# Redesigning a nanobody against a Panagrolaimus GST N-terminal domain-containing protein

The target is a GST N-terminal domain-containing protein from Panagrolaimus.

Target sequence: MPEYELLYLHLGIRATPIRLMLTYLGIPFKDTTFDRKKEWPLLKPSLPFGHCPVLVIDKTTKIAQTVAIMHFLAKEHGLEPEGNLNQAFAEMFAHQCQDAFMAIRPWIRII

Starting nanobody, numbered sequentially along the chain: DVQLVESGGGLVQPGGSLRLSCAASESIFNYLYMAWYRQGPGEQRELVAVIDTGGITGYADSVKGRFTISRDNAKNMVYLLMSNLRPEDTAVYYCNRFKGEPWGQGTQVTVSS

Structure prediction before any mutation:
């Protein structure tokens, strides 16, 4: 079984779908959060595209981008729907959820 | 079994240099990030430098350009080369994997004239 570690900002909402998916699947993972001010600037240079969330596989391989991570986990763990059209719909909804998270982001920063 | 042994600290004048060493057990060293932290008098422990398994580094703004973290994967060693030291760098320095526990004893660095 591969080892998973999920890296994301403390209070970052873009990791929520990934964490829910891992929990729903019963997949053990290390849940590593880091502080936006004190820790993120040091870690950013080593992350793909300088972004989080990142899924780390077997302590070495890094996958960035929420939808890409979810797609990988779906393929690895039997959640991918049957057929090309249904897979396109699943990706469509995943991107729409991502867009919704981006739309509420300014509200979260005020808090 | 978790073992972390920091060494190389000491008393140094402002502008001086020190090289810290950290011997880590294999179970710690194989994590994605190894890091140096420091804790000054009456302060919380803070992250100062990180290095990933591939050798990519990151630094806190307060030490960027003055400190260099490096690692030797064959020997399970992490190093911190500190240059142009300032009195503000006075602290106990600790190594660990990022977000790791437990902590070693640390090594004291004192910068004073």
């Amino acid at each position: 079984m591969p080892e998973y570690e999920l890296l994301y900002l403390h209070l970052g909402i873009r990791a929520t779908p990934i964490r829910l998916m891992l929990t729903y699947l019963g997949i053990p993972f290390k849940d590593t959060t880091f502080d936006r001010k004190k820790e993120w600037p040091l870690l950013k240079p080593s992350l793909p595209f300088g972004h989080c969330p990142v899924l780390v596989i077997d302590k070495t391989t890094k996958i960035a981008q929420t939808v890409a991570i979810m797609h990988f986990l779906a393929k690895e763990h039997g959640l991918e729907p049957e057929g090309n059209l249904n897979q396109a719909f699943a990706e469509m909804f995943a991107h729409q959820c991502q867009d919704a998270f981006m739309a509420i982001r300014p509200w979260i920063r005020i808090i | 079994d978790v073992q972390l042994v920091e060494s190389g600290g000491g008393l140094v004048q402002p502008g001086g240099s020190l090289r810290l060493s950290c011997a880590a057990s294999e179970s710690i060293f194989n994590y994605l990030y190894m890091a140096w932290y420091r804790q000054g008098p009456g302060e919380q422990r803070e992250l100062v430098a990180v290095i990933d398994t591939g050798g990519i580094t990151g630094y806190a703004d307060s030490v960027k350009g003055r400190f260099t973290i490096s690692r030797d994967n064959a020997k399970n060693m992490v190093y911190l080369l500190m240059s142009n030291l300032r009195p503000e760098d006075t602290a106990v320095y600790y190594c660990n994997r990022f977000k790791g526990e437990p902590w070693g004893q640390g090594t004291q660095v004192t910068v004073s004239s």

Every structure and binding outcome here comes from computational prediction, not measurement.

## Leu32Asp, Tyr59Trp and Phe98Gly

The starting nanobody is the first template. Its CDR1 residue Leu32 rests against target Val56 and Lys62, Tyr59 in CDR2 grazes target Leu42, and Phe98 in CDR3 sits against target Thr32, Glu39 and Leu43.

What Leu32Asp, Tyr59Trp and Phe98Gly do, basically, is sharply reduce predicted binding. The variant finds no reliable placement on the target. Removing two hydrophobic contact residues is a plausible cause, though the three effects cannot be separated.

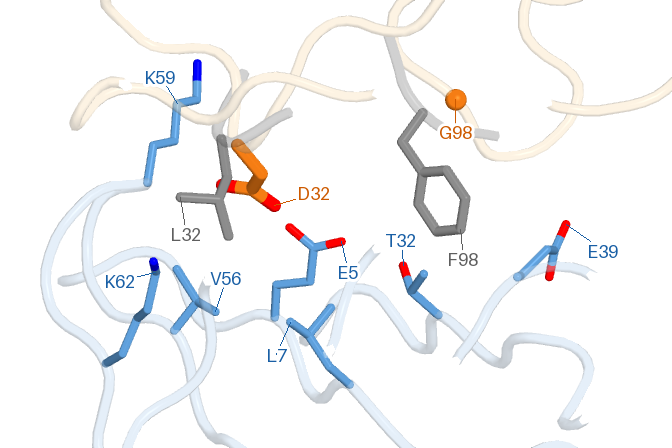
Leu32Asp and Phe98Gly overlaid on the template's pose, with old side chains gray, new ones orange and target residues, including Thr32, Glu39 and Val56, blue. Throughout, dashed lines are the polar contacts of just the one model drawn; the description keeps to bonds found in a majority of the models.

## Lys99Arg

In CDR3, Lys99 forms a salt bridge with target Glu39 and a hydrogen bond to the backbone of target Thr33. Predicted binding after Lys99Arg remains comparable.

Arginine keeps both interactions, probably because it also offers a positive charge on a long side chain. Binder Thr53 gains a hydrogen bond to the backbone of target Lys59, without evident benefit. The template keeps lysine.

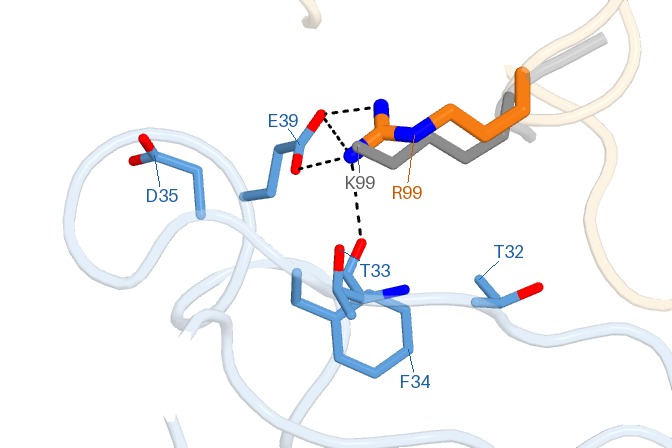
Lys99Arg beside target Thr33 and Glu39.

## Leu32Gln

This change puts a neutral, polar side chain where binder Leu32 meets target Val56 and Lys62. The predicted outcome of Leu32Gln is no real change in binding.

Glutamine holds on to Val56 but not Lys62. Binder Phe29 and Asn30 now lean on target Lys59, with Phe29 also reaching target Thr60, while binder Lys99 loses its backbone hydrogen bond. The gains and losses may cancel, and leucine stays.

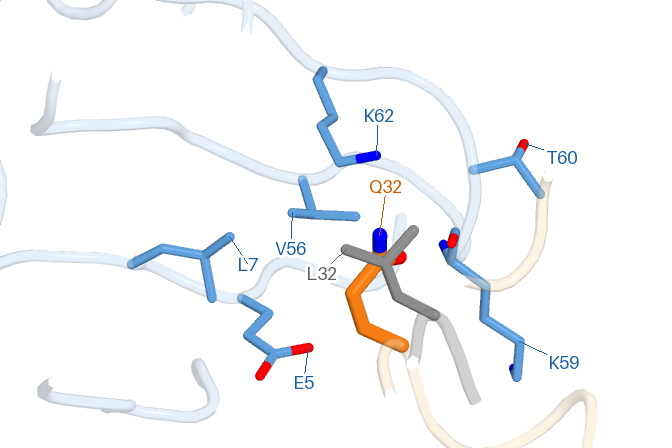
Leu32Gln with target Val56, Lys59 and Lys62.

## Thr53Ile, Gly58Val and Tyr59Asp

These CDR2 positions lie at the edge of the interface: Thr53 brushes target Lys59, while Gly58 and Tyr59 just reach target Leu42. Together, Thr53Ile, Gly58Val and Tyr59Asp are expected to lower affinity greatly.

No convincing complex emerges, and such slight original contacts do not explain why. Replacing glycine with a branched residue may disturb the shape of CDR2. The template is unchanged.

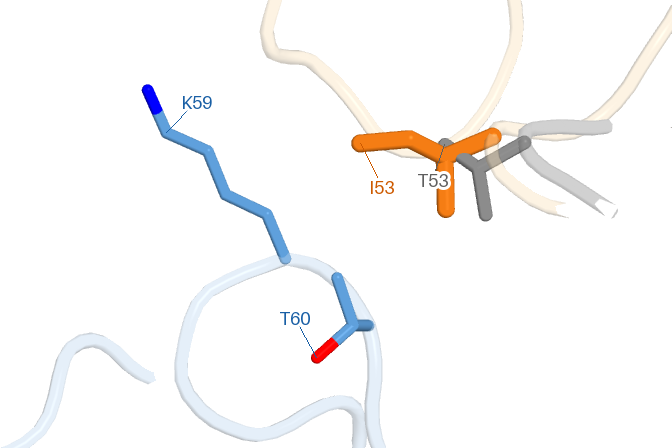
Thr53Ile near target Lys59 and Thr60.

## Tyr31Phe

The binder is altered by Tyr31Phe, which removes the hydroxyl from a CDR1 ring that only skims target Lys30. Its modelled grip on the target is thereby tightened.

Phe31 itself makes just a glancing contact with target Lys59. Next door, binder Leu32 trades target Lys62 for Leu7, and binder Thr53 gains a hydrogen bond to the backbone of target Lys59. The benefit seems indirect, perhaps from the loop settling into better hydrophobic packing, since the same hydrogen bond appears with Lys99Arg without a gain. This variant becomes the template.

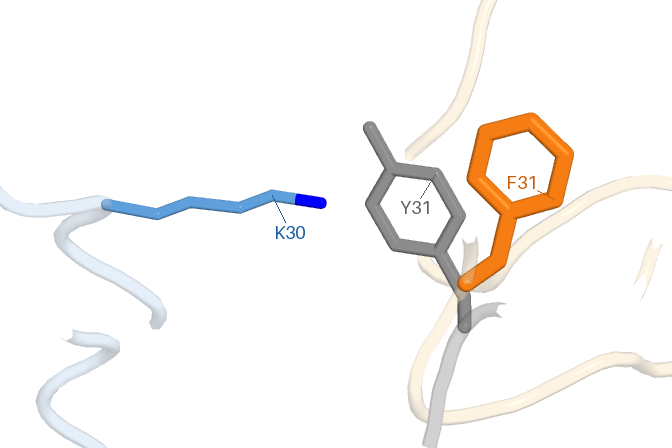
Tyr31Phe beside target Lys30.

## Asp52Arg, Ile56Asp and Gly58Pro

In CDR2, Asp52 forms a salt bridge with target Lys62, Ile56 lies against target Ser46, and Gly58 grazes target Leu42. Computed binding after Asp52Arg, Ile56Asp and Gly58Pro deteriorates severely.

The variant has no dependable bound position and is dropped. Any of the changes could contribute: arginine brings a positive charge toward a lysine, aspartate replaces a nonpolar contact with a charge, and proline restricts the backbone.

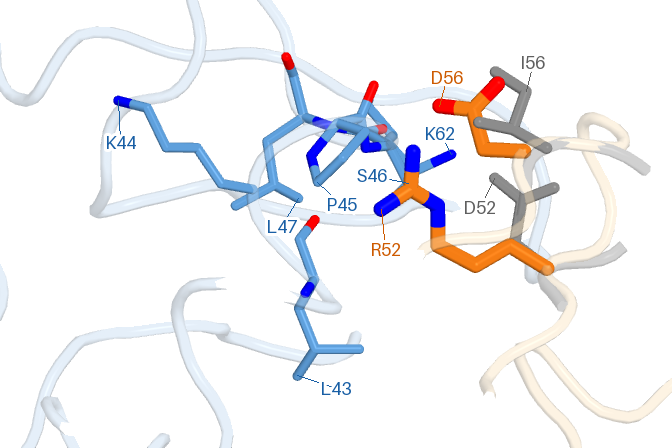
Asp52Arg and Ile56Asp overlaid on the template's pose, near target Pro45, Ser46 and Lys62.

## Thr53Gly

Binder Thr53 hydrogen-bonds to the backbone of Lys59, in a target loop. The outcome of Thr53Gly is a loss of predicted binding.

Glycine makes no consistent contact with the target. The missing bond is a likely cause, although extra flexibility in CDR2 could also matter. Threonine stays.

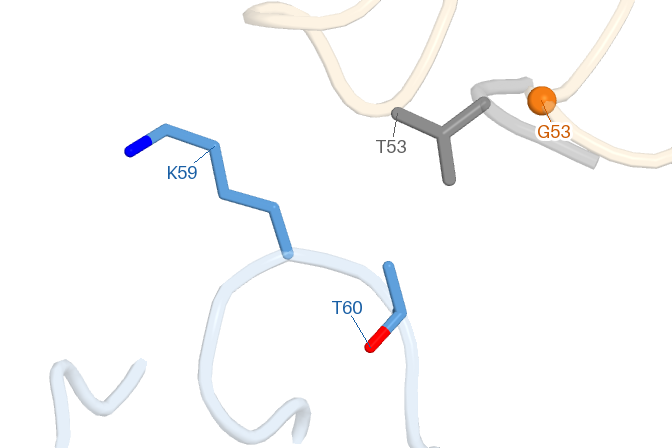
Thr53Gly next to target Lys59 and Thr60.

## Lys99Thr

Binder Lys99 still pairs with target Glu39 and bonds to the backbone of target Thr33. Lys99Thr is expected to lower affinity substantially.

Threonine makes neither interaction and merely brushes target Lys30. Given that arginine is tolerated, the position appears to need reach and a positive charge to engage Glu39. The template retains lysine.

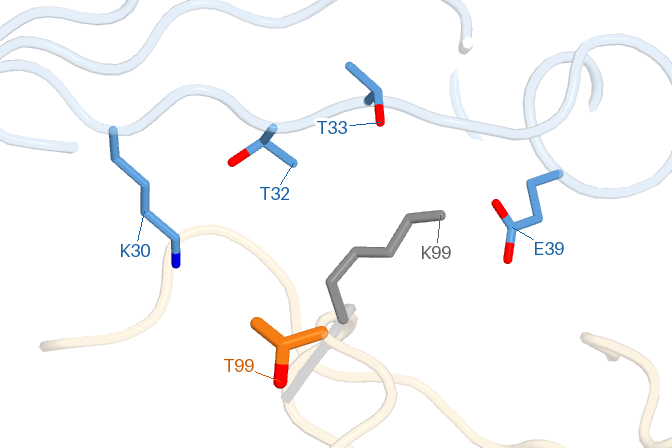
Lys99Thr with target Lys30, Thr33 and Glu39.

## Gly58Val

The binder is altered by Gly58Val alone, adding a side chain where CDR2 hardly reaches target Leu42. Its predicted grip is thereby loosened a great deal.

Valine does settle against Leu42, but binder Tyr33 exchanges its packing with target Ser46 for Phe34, and the binder's framework Leu47 leaves target Glu39. The added bulk may shift the binder, or the backbone may need glycine's freedom. Either way, a new local contact can come at a cost elsewhere. Glycine stays.

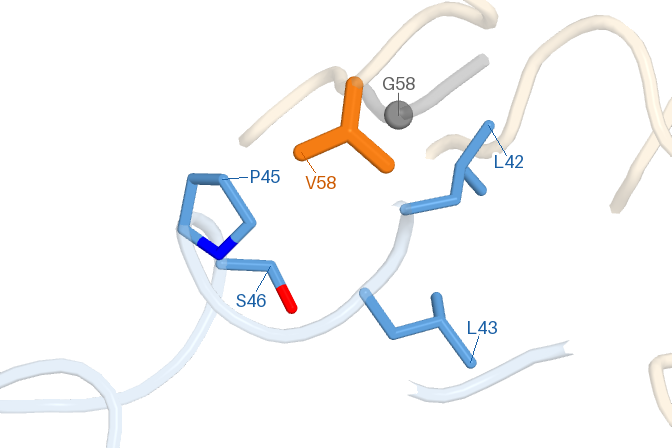
Gly58Val beside target Leu42, Leu43 and Ser46.

## Asn30Asp, Thr53Asp and Gly58Phe

Asn30 in CDR1 lightly touches target Lys59, binder Thr53 bonds to that residue's backbone, and binder Gly58 skims target Leu42. What Asn30Asp, Thr53Asp and Gly58Phe do is cut predicted binding steeply.

Asp30 meets target Lys30 but lies near the like charge of target Glu3. Asp53 touches Lys59 without the hydrogen bond, and Phe58 covers target Leu42 and Ser46. CDR1 gains contacts with target Glu5, Lys30 and Lys59, yet its Leu32 leaves target Leu7 and Val56, and its Tyr33 stops packing against Ser46. Repulsion and displaced packing probably outweigh the additions, and the variant is set aside.

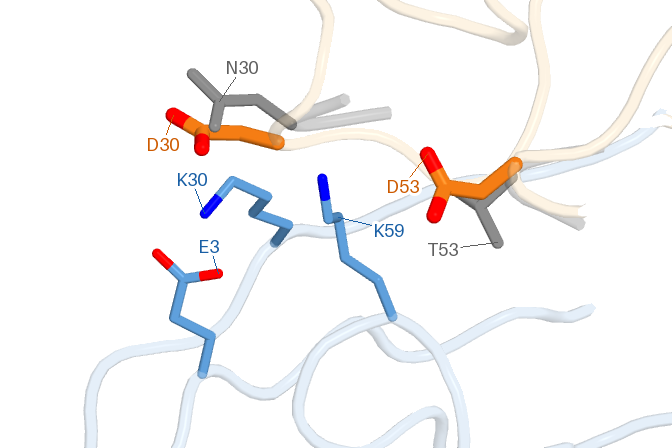
Asn30Asp and Thr53Asp near target Glu3, Lys30 and Lys59, with the template overlaid on the variant's pose.

## Phe98Lys

In the current template, the ring of binder Phe98 nestles among target Thr32, Phe34, Glu39 and Leu43. Modelled binding after Phe98Lys deteriorates drastically.

No trustworthy pose remains. Lysine could in principle pair with Glu39, but this partly hydrophobic patch seems to need a broad nonpolar surface. That also fits the earlier variant containing Phe98Gly. Phenylalanine is kept.

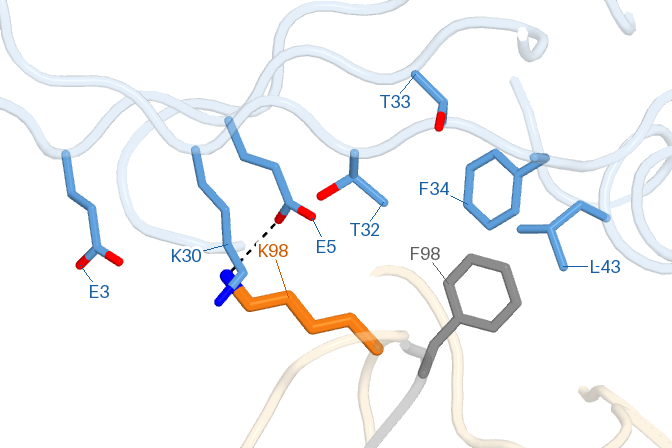
Phe98Lys among target Thr32, Phe34 and Leu43.

## Phe31Tyr, Tyr33Val and Thr53Asn

Binder Phe31 grazes target Lys59, whose backbone bonds to binder Thr53. Tyr33 in CDR1 lies against target Leu43 and Ser46 and hydrogen-bonds to the serine. The outcome of Phe31Tyr, Tyr33Val and Thr53Asn is a large predicted loss of binding.

Tyr31 has no stable contact, Val33 scarcely reaches Leu43, and Asn53 only brushes target Thr60. Binder Leu32 also loses target Leu7. Undoing Tyr31Phe, removing a ring and losing hydrogen bonds probably add up. None of these changes is kept.

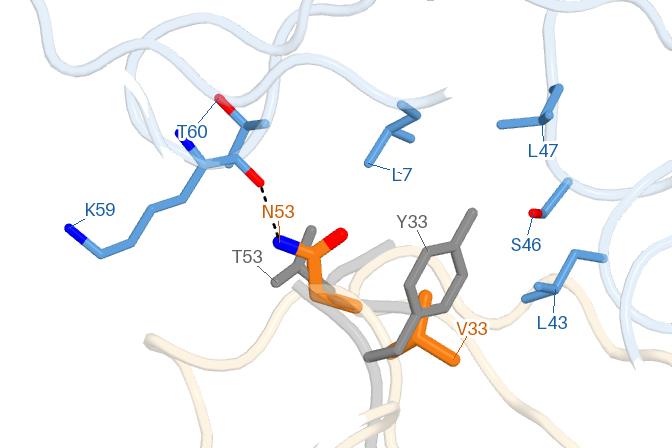
Tyr33Val and Thr53Asn with target Leu43, Ser46, Lys59 and Thr60.

## Asn30Ser, Leu32Phe and Tyr33Phe

All three changes fall in CDR1. Asn30 skims target Lys59, Leu32 rests on target Leu7 and Val56, and Tyr33 contacts target Leu43 and Ser46, hydrogen-bonding to the latter. Together, Asn30Ser, Leu32Phe and Tyr33Phe are expected to raise affinity.

Ser30 hydrogen-bonds to target Lys30 through both backbone and side chain, and leans on Lys59. Phe32 keeps Leu7 and Val56, extends to target Ser46 and Lys62, and makes a backbone hydrogen bond to target Glu5. Binder Phe31 now rests against Lys30 too.

Phe33 keeps its packing but lacks the hydroxyl that bonded to Ser46, and binder Asp52 takes up that role. Asp52 gives up its salt bridge, and binder Lys99 loses its bond to target Thr33. A closer fit of CDR1 against the target's strands likely outweighs these losses, though no single change can be credited. This variant becomes the template.

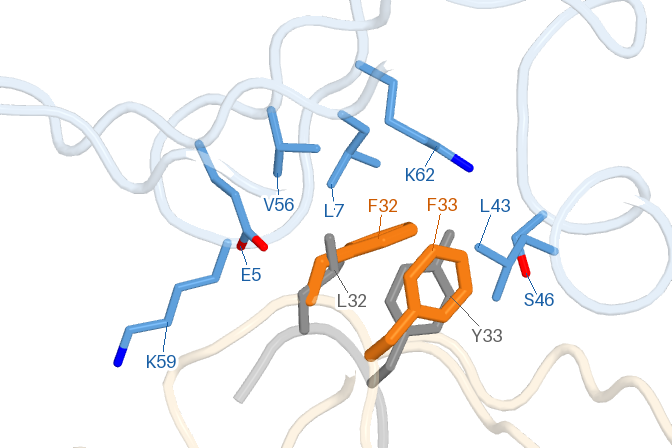
Leu32Phe and Tyr33Phe with target Glu5, Leu7, Leu43, Ser46 and Val56.

## Ser30Tyr, Ile56Asn and Tyr59Ile

Binder Ser30 bonds to target Lys30, while in CDR2 Ile56 covers target Pro45 and Ser46 and Tyr59 grazes target Leu42. The binder is altered by Ser30Tyr, Ile56Asn and Tyr59Ile, and its computed grip is thereby loosened.

Tyr30 bonds to target Glu3 instead, though it still touches target Lys30 and Lys59. Asn56 hardly reaches Ser46, and Ile59 remains peripheral. Binder Phe33 gains target Leu47, but binder Phe32, Phe98 and Lys99 lose target Ser46, Thr32 and the Glu39 salt bridge, respectively. These scattered losses may explain the result, and the template stands.

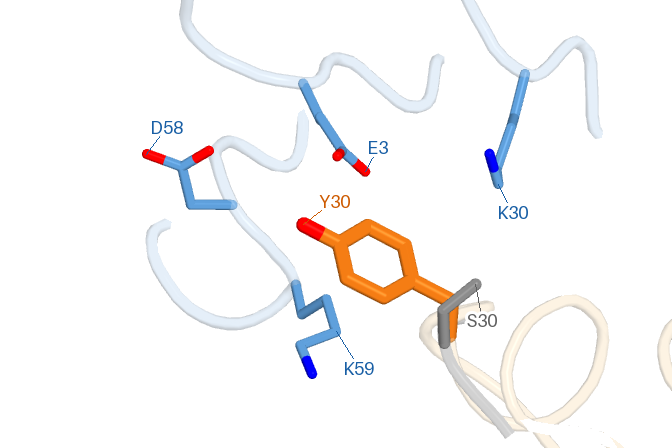
Ser30Tyr near target Glu3, Lys30 and Lys59.

## Val50Trp, Asp52Ile and Gly58Met

These CDR2 residues face a helical stretch of the target. Val50 sits on its Leu42 and Leu43, Asp52 hydrogen-bonds to its Ser46, and Gly58 brushes its Leu42. What Val50Trp, Asp52Ile and Gly58Met do, basically, is greatly reduce predicted binding.

The variant cannot be placed with confidence and is discarded. Tryptophan and methionine may crowd the helix, and isoleucine cannot supply aspartate's hydrogen bond.

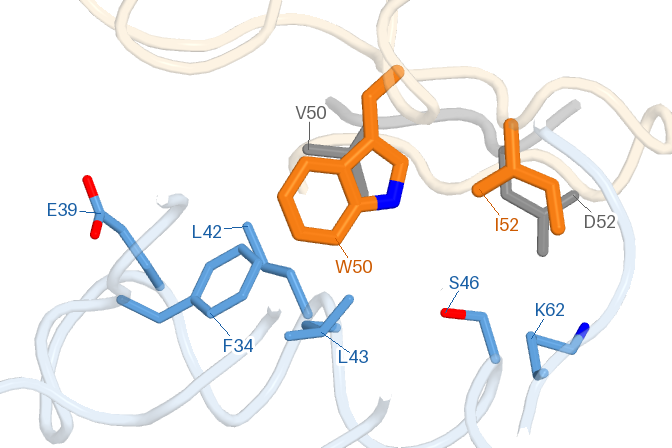
Val50Trp and Asp52Ile with target Leu42, Leu43, Ser46 and Lys62.

## Phe33Trp

This change enlarges the CDR1 ring that lies against target Leu43 and Ser46. Predicted binding after Phe33Trp deteriorates sharply.

Tryptophan keeps both contacts, adds target Leu7, Phe34 and Leu47, and hydrogen-bonds to Ser46. However, binder Ser30 loses its bonds to target Lys30, and binder Phe32 loses its bond to target Glu5. The larger ring may push the rest of CDR1 out of position. Phenylalanine stays.

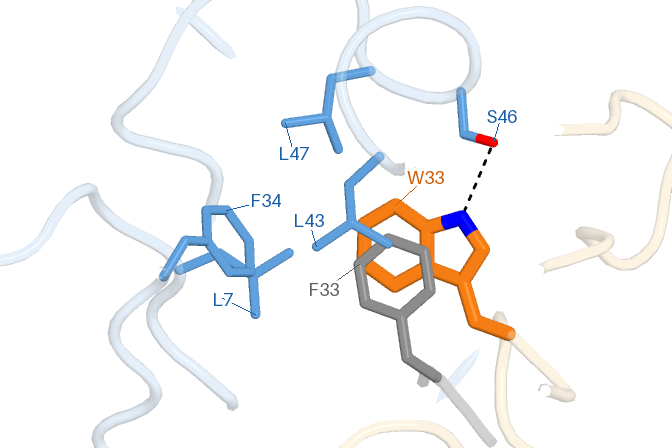
Phe33Trp among target Leu7, Phe34, Leu43, Ser46 and Leu47.

## The final design: Asn30Ser, Tyr31Phe, Leu32Phe and Tyr33Phe

The best design carries four neighboring CDR1 changes. It is predicted to bind far better than the starting nanobody, although confidence in its modelled interface is only moderate.

Final sequence: DVQLVESGGGLVQPGGSLRLSCAASESIFSFFFMAWYRQGPGEQRELVAVIDTGGITGYADSVKGRFTISRDNAKNMVYLLMSNLRPEDTAVYYCNRFKGEPWGQGTQVTVSS

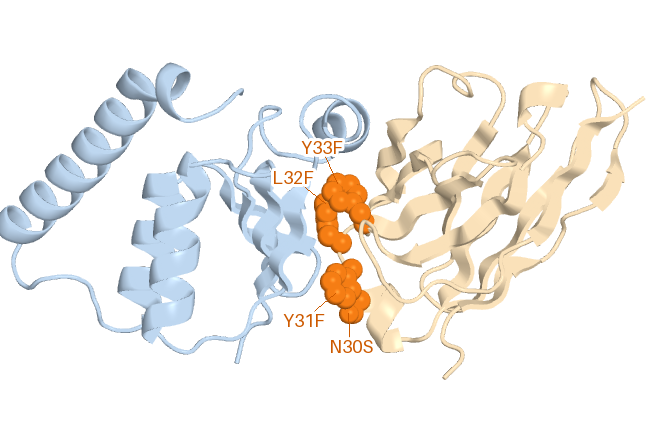
The final complex, with the target pale blue, the binder pale orange and the side chains changed from the start shown as orange spheres.

## What this target wants from a binder

The predictions favor aromatic packing bordered by polar contacts. Binder Phe32 spans target Leu7 and Val56, Phe33 covers target Leu43 and Ser46, and Phe98 fills the patch around target Phe34. Binder Leu47, Val50 and Ile56 add aliphatic contacts along the target from Glu39 to Ser46. At binder position 31, phenylalanine is preferred to tyrosine.

Around this core, they favor a long, positive side chain at binder position 99 for target Glu39, and threonine at 53 for the backbone of target Lys59. Small hydrogen-bonding residues at binder positions 30 and 52 appear to suit target Lys30 and Ser46, though neither position is tested alone.

They argue against lysine at binder position 98, a short neutral residue at 99, glycine at 53 and tryptophan at 33. Binder Gly58 is best left alone, since every variant replacing it is predicted to bind much worse. Extra bulk seems worthwhile only where the surrounding interface can accommodate it.